A shallow hydrophobic patch edged with charges poses two chemical problems at once: a binder has to cover the nonpolar side chains closely, and it has to avoid stranding the charged ones without water or a partner. The site considered here, on the antibiotic biosynthesis monooxygenase of Oceanidesulfovibrio marinus, presented leucines and valines from helices and a neighboring strand, flanked by lysines and aspartates. All structures and changes in binding described here came from computation, and none was checked by experiment.

Target sequence: MIVWHSLWQRRLVRAAHSHAKEHATRRPLMSNEPVIVLAMLKFKGPIPQSVLDYLPEVVAKTRAEEGCNSYVPHVPMDGEANQIYLHESWRSKEDLDIHLKTPHLQKLVEVAGPHLAADLDVTLWKSAL

Starting binder sequence: MSEEELIDELKSSFIMFRLRLKVFGAGGNSSNPKRAKEAYKEFMKQMKKLIKELKKQEKKKNQ

The binder was a 63-residue minibinder. In the starting model, its first helix laid Ile15, Met16, Leu19 and Val23 against a target surface that included Leu96, Leu100, Val109 and Val122. Binder Arg18 paired with target Asp119, and binder Arg20 and Arg35 with target Asp97. Each design carried mutations made on the baseline, meaning the best design up to that point, and was compared with it.

The first design carried L19S, in the binder's first helix, where Leu19 had packed against target Leu100 and Val122. The predicted effect was strongly negative, and no reliable bound arrangement emerged. Serine is small and polar, so it probably left these nonpolar side chains uncovered.

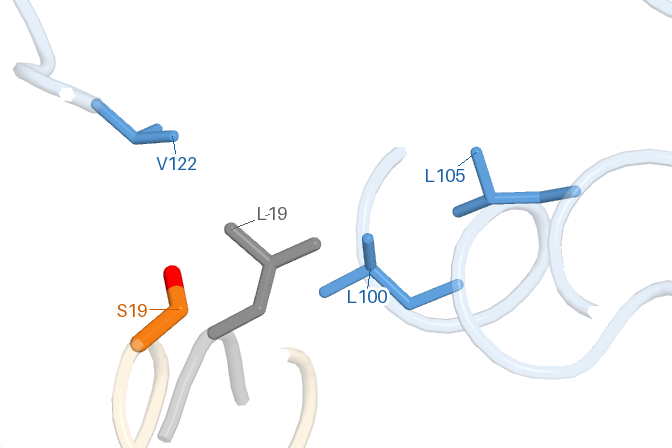
L19S, laid onto the earlier pose near target Leu100, Leu105 and Val122, with the old side chain in gray, the new one in orange and target residues in blue. Here and below, any dashes link polar atoms that lie close in one sampled model; the text goes by what most predictions agree on, which may be fewer bonds.

M16F changed a residue one turn earlier, where the binder's methionine had touched only target Val109. Its predicted effect was positive, and it became the baseline. The binder shifted, and Phe16 lay against target Leu100, Leu105, Gln106 and Val109. Some packing was lost elsewhere, including that of binder Ile15 on target Leu120, but the broad ring apparently made up for this by covering more of the patch.

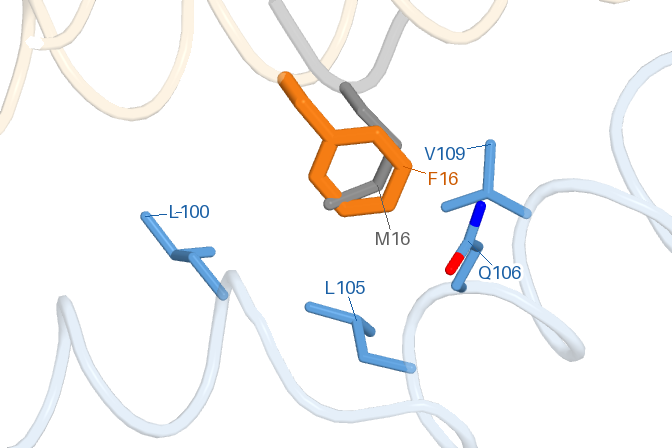
M16F beside target Leu100, Leu105, Gln106 and Val109.

At the end of the same helix, F24M replaced a ring that had rested on target Lys93 and Asp97. The predicted effect was large and negative, and the binder could not be placed with confidence. A flexible methionine may have been a poor substitute for a flat, rigid surface at this charged edge.

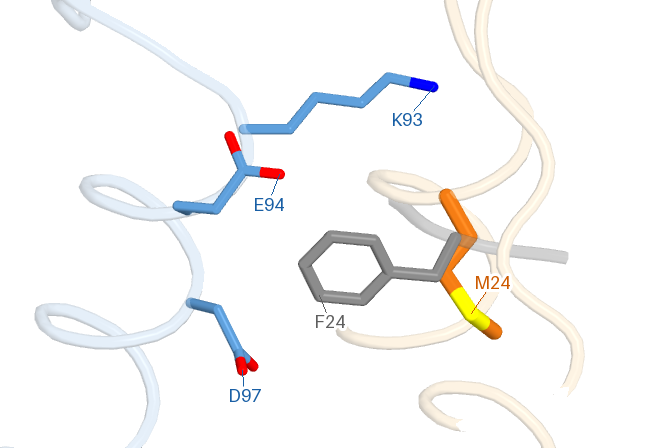
F24M, laid onto the earlier pose near target Lys93, Glu94 and Asp97.

L19R put a positive charge in place of the binder leucine that touched target Leu100 and Val122. Here the predicted effect was sharply negative, with no dependable model of the complex. Although target Asp119 and Asp121 lay nearby, burying a guanidinium group among hydrocarbons probably cost more than any salt bridge could repay.

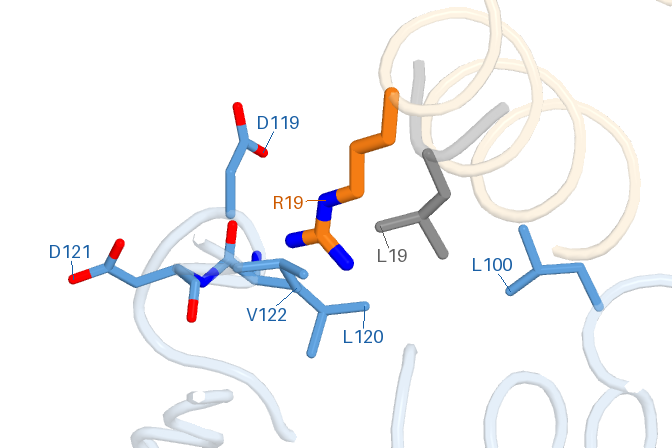
L19R, laid onto the earlier pose near target Leu100, Asp119, Asp121 and Val122.

The next design combined F16Y and F24H. Binder Phe16 had covered target Leu100, Leu105, Gln106 and Val109, while Phe24 had leaned on target Lys93 and Asp97. Together they had a positive predicted effect, and both entered the baseline. Tyr16 kept most of the packing and added hydrogen bonds to target Gln106 and the Leu100 backbone, and His24 hydrogen-bonded to target Asp97. As the binder moved, its Ile15 reached target Gly113 and Leu116, and its Arg20 lost the salt bridge to Asp97. Rings that also carry polar groups seemed to suit the patch's border, though neither mutation could be credited separately.

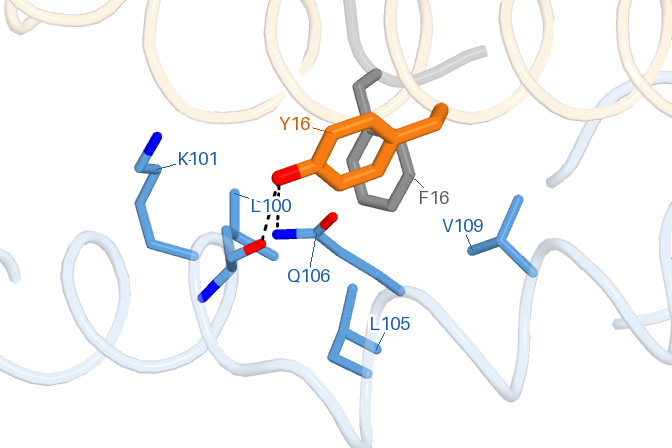
F16Y beside target Leu100, Lys101, Leu105, Gln106 and Val109.

L19V shortened binder Leu19, which now sat against target Leu100, Leu120 and Val122. The predicted effect was strongly negative. Of those partners, Val19 reached only Leu120, and in the shifted complex binder Ile15 and Tyr16 also lost packing. Being hydrophobic was evidently not enough: valine was probably too short, and it is also less favorable in a helix.

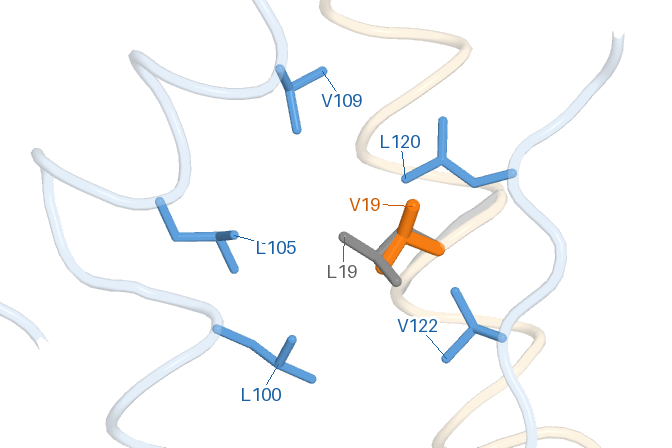
L19V with target Leu100, Leu120 and Val122.

L19I was then paired with K22L. Besides the leucine's packing on target Leu100, Leu120 and Val122, this involved binder Lys22, which had formed a salt bridge with target Asp119 and a hydrogen bond to the Leu120 backbone. The pair had a large negative predicted effect and gave no trustworthy pose. Isoleucine branches closer to the backbone and may have fitted badly, while leucine at 22 could make neither polar contact. Either could have been responsible.

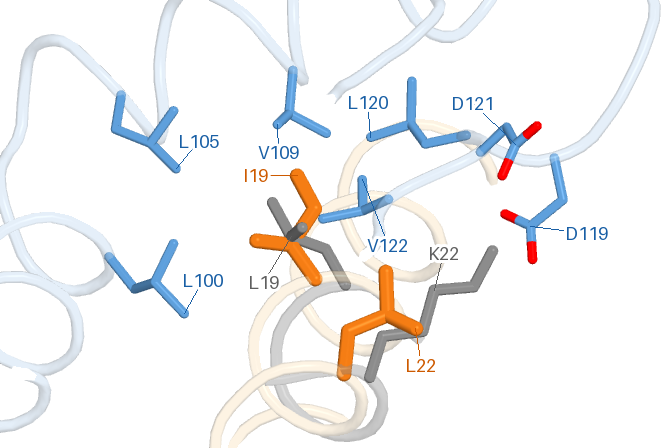
L19I and K22L, laid onto the earlier pose near target Leu100, Asp119, Leu120 and Val122.

R20Y replaced a binder arginine that packed on target Leu100 with its charge close to the like charge of target Lys101. The predicted effect was heavily negative, and the binder's position became uncertain. The contacts offered no clear explanation, but any relief of repulsion may have been outweighed by fitting a stiff ring where a slender chain had been.

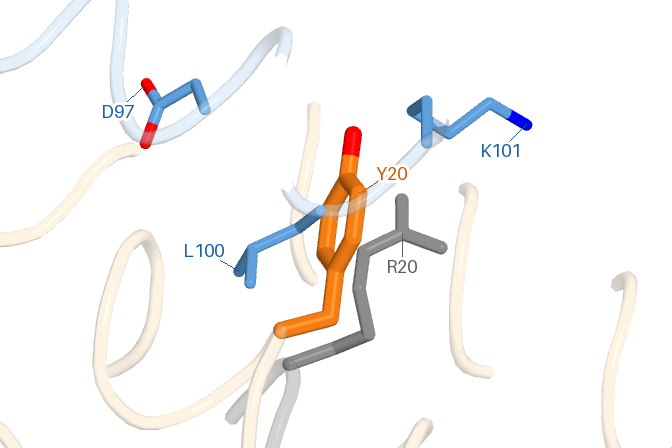
R20Y, laid onto the earlier pose near target Asp97, Leu100 and Lys101.

Y16H put a smaller ring in place of binder Tyr16, which packed on target Leu105, Gln106 and Val109 and hydrogen-bonded to Gln106 and the Leu100 backbone. Its predicted effect was negative. His16 kept the backbone bond and the packing on Gln106 and Val109, but lost Leu105 and the hydrogen bond to Gln106. The binder shifted, and its Ile15 left target Leu116. Histidine was probably too small and polar to do all that tyrosine had done.

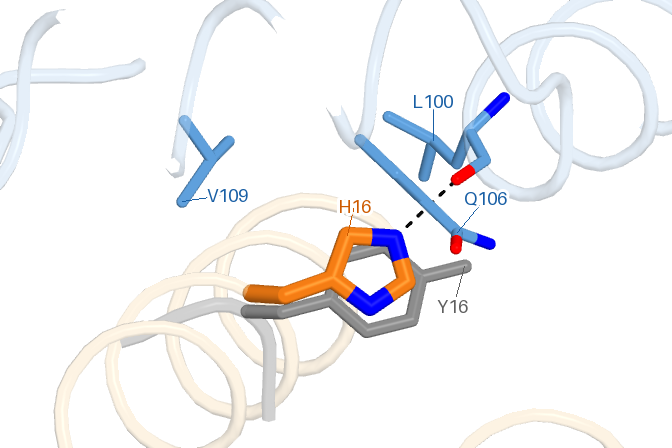
Y16H near target Leu100, Gln106 and Val109, with the old binder laid onto the new pose.

L19W introduced the bulkiest side chain where binder Leu19 met target Leu100, Leu120 and Val122. A strongly negative predicted effect followed, without a convincing bound structure. The indole most likely exceeded the space available between the target's helices and strand.

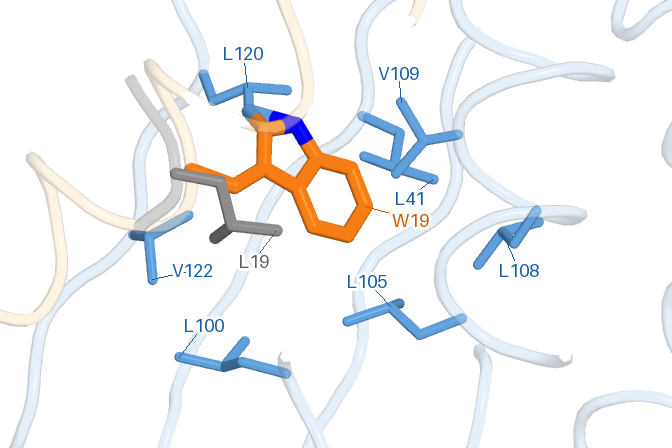
L19W among target Leu100, Leu105, Leu120 and Val122.

On the binder's second helix, E42N altered a glutamate that had formed a salt bridge with target Lys101. The predicted effect was negative by a wide margin. The shorter, neutral Asn42 made no lasting contact with the target. The lost charge pair was the likely cause, perhaps especially because Lys101 also lay near the positive charge of binder Arg20.

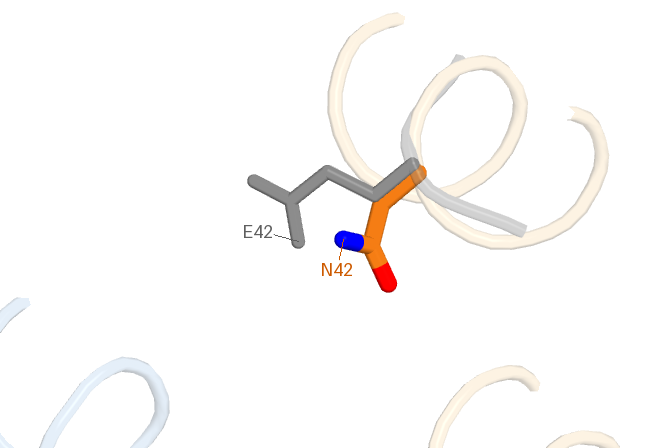
E42N, with the old binder laid onto the new pose and no target residue close enough to draw.

Y16I exchanged the binder's tyrosine, with its packing around target Val109 and hydrogen bonds to Gln106 and Leu100, for an aliphatic residue. The predicted effect came out negative. Ile16 packed on target Leu105 and Val109 but could not form those bonds. In the shifted pose, binder Arg20 regained its salt bridge to target Asp97, while Ile15 lost target Gly113 and Leu116. Nonpolar contact alone seemed unable to replace the tyrosine.

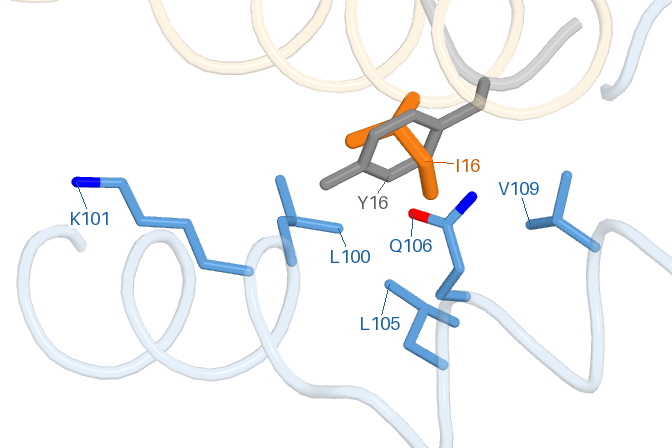
Y16I beside target Leu105, Gln106 and Val109.

Another design joined R20M with E42N, removing the binder arginine that lay on target Leu100 near Lys101 and the glutamate that paired with that lysine. The predicted effect was strongly negative, and no pose was well supported. Removing the repelling charge did not rescue the loss of the attracting one. Since E42N had been very costly alone, this said little about methionine at 20.

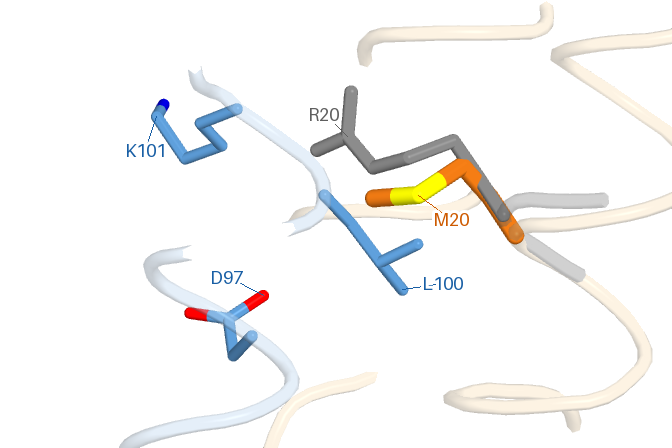
R20M near target Asp97, Leu100 and Lys101.

With L19F, an aromatic ring took over from the binder leucine touching target Leu100, Leu120 and Val122. The predicted effect was negative, though less so than for the earlier replacements there. Phe19 kept those partners and added target Leu105, but binder Tyr16 lost Leu105 and binder Arg20 lost Leu100. The ring appeared to gain contact at its neighbors' expense.

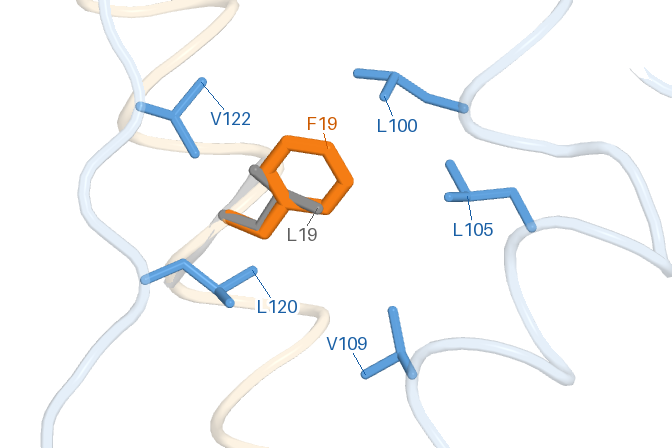
L19F among target Leu100, Leu105, Leu120 and Val122, with the old binder laid onto the new pose.

E42I made the binder's salt-bridge partner for target Lys101 hydrophobic. The predicted effect was large and negative. Ile42 found no steady partner, and the binder shifted, loosening packing at its Ile15, Tyr16 and Arg20. With a polar and a nonpolar replacement both faring badly, the carboxylate itself seemed to be what mattered.

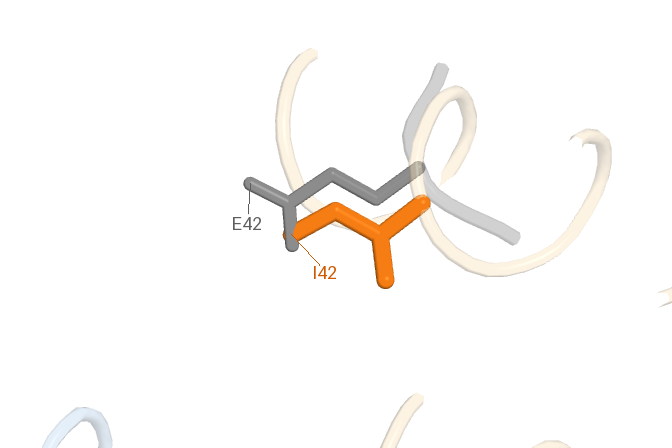
E42I, with the old binder laid onto the new pose and no target residue within drawing range.

Y16T placed a short hydroxyl-bearing residue where binder Tyr16 had spanned target Leu100, Leu105, Gln106 and Val109. This had a negative predicted effect. Thr16 only grazed target Leu100, Lys101 and Gln106, and the surrounding contacts rearranged much as they had with isoleucine. A hydroxyl was presumably of little use without the ring's reach and surface.

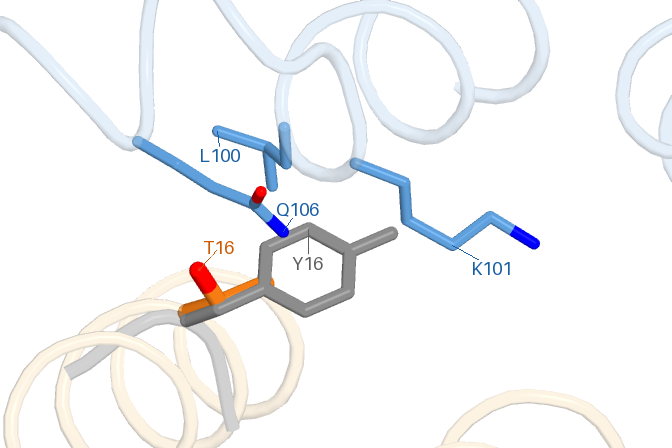
Y16T near target Leu100, Lys101 and Gln106, with the old binder laid onto the new pose.

N29M and E38D were made together. Binder Asn29, in the loop between the helices, had no regular target contact, whereas Glu38 in the second helix formed a salt bridge with target Lys101. Their joint predicted effect was negative. Met29 merely brushed target Lys93 and Lys126, and Asp38 no longer held the lysine. Aspartate may have been too short despite having the same charge, but the two mutations were not tested apart.

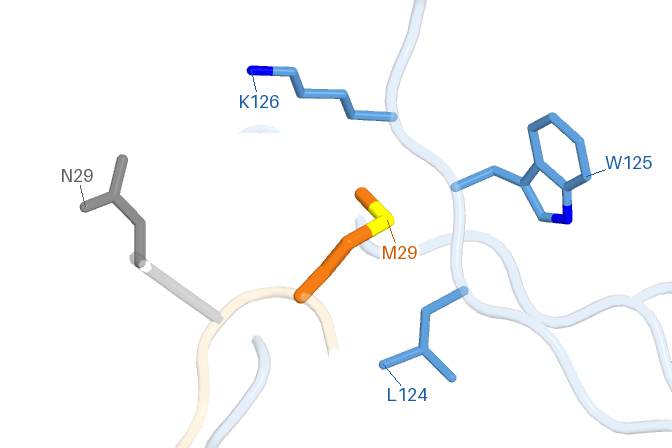
N29M near target Leu124, Trp125 and Lys126, with the old binder laid onto the new pose.

I7L changed a residue early in the binder's first helix that had no persistent contact with the target. The predicted effect was positive, and the design became the baseline. Leu7 also stayed clear of the target. Farther along, binder Ala26 gained a backbone hydrogen bond to target Lys93, Ser30 traded its own for packing on that lysine, and Val23 lost target Leu124. These changes did not clearly explain the gain, although leucine's greater preference for helices may have helped.

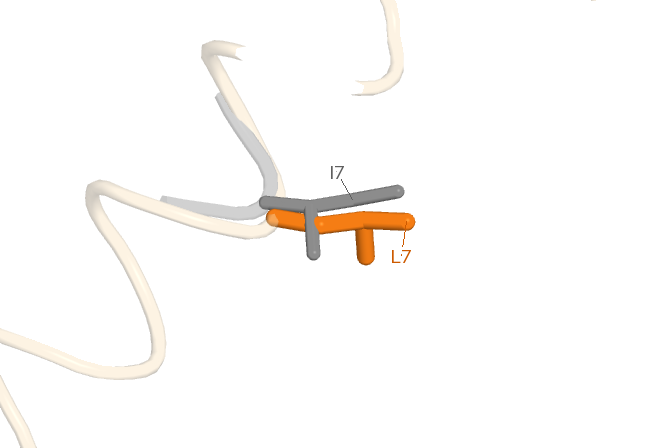
I7L, with no target residue close enough to draw.

That design was the best overall. It carried I7L, M16Y (by way of phenylalanine) and F24H, its interface was modelled with confidence, and it was predicted to bind far better than the starting design.

Final binder sequence: MSEEELLDELKSSFIYFRLRLKVHGAGGNSSNPKRAKEAYKEFMKQMKKLIKELKKQEKKKNQ

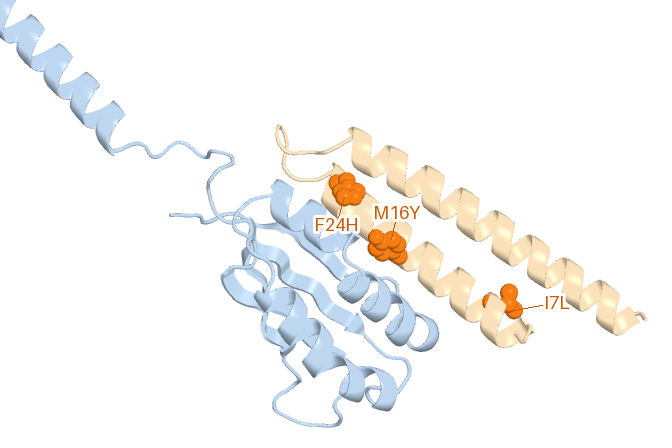
The whole final complex, with the target in pale blue, the binder in pale orange and side chains that differ from the start as orange spheres.

The predictions favored a helix with a closely fitted hydrophobic center. Binder position 19 did best as leucine, against target Leu100, Leu120 and Val122, with Ile15 and Val23 extending the nonpolar face. Position 16 favored a large aromatic residue, and the best design had a tyrosine there that both packed and hydrogen-bonded around target Gln106. Position 24 accepted a ring, with histidine able to bond to target Asp97.

Around that center, the predictions favored long, complementary charged side chains: binder Glu42, and probably Glu38, facing target Lys101, and Arg18 and Lys22 facing target Asp119, though these last two were never varied alone. Arg20 was worth keeping despite the nearby like charge, and leucine was preferred to isoleucine at position 7, away from the interface. The changes to avoid were smaller, bulkier or charged residues at 19, smaller ones at 16, methionine at 24, tyrosine at 20, and loss of the negative charge at 42.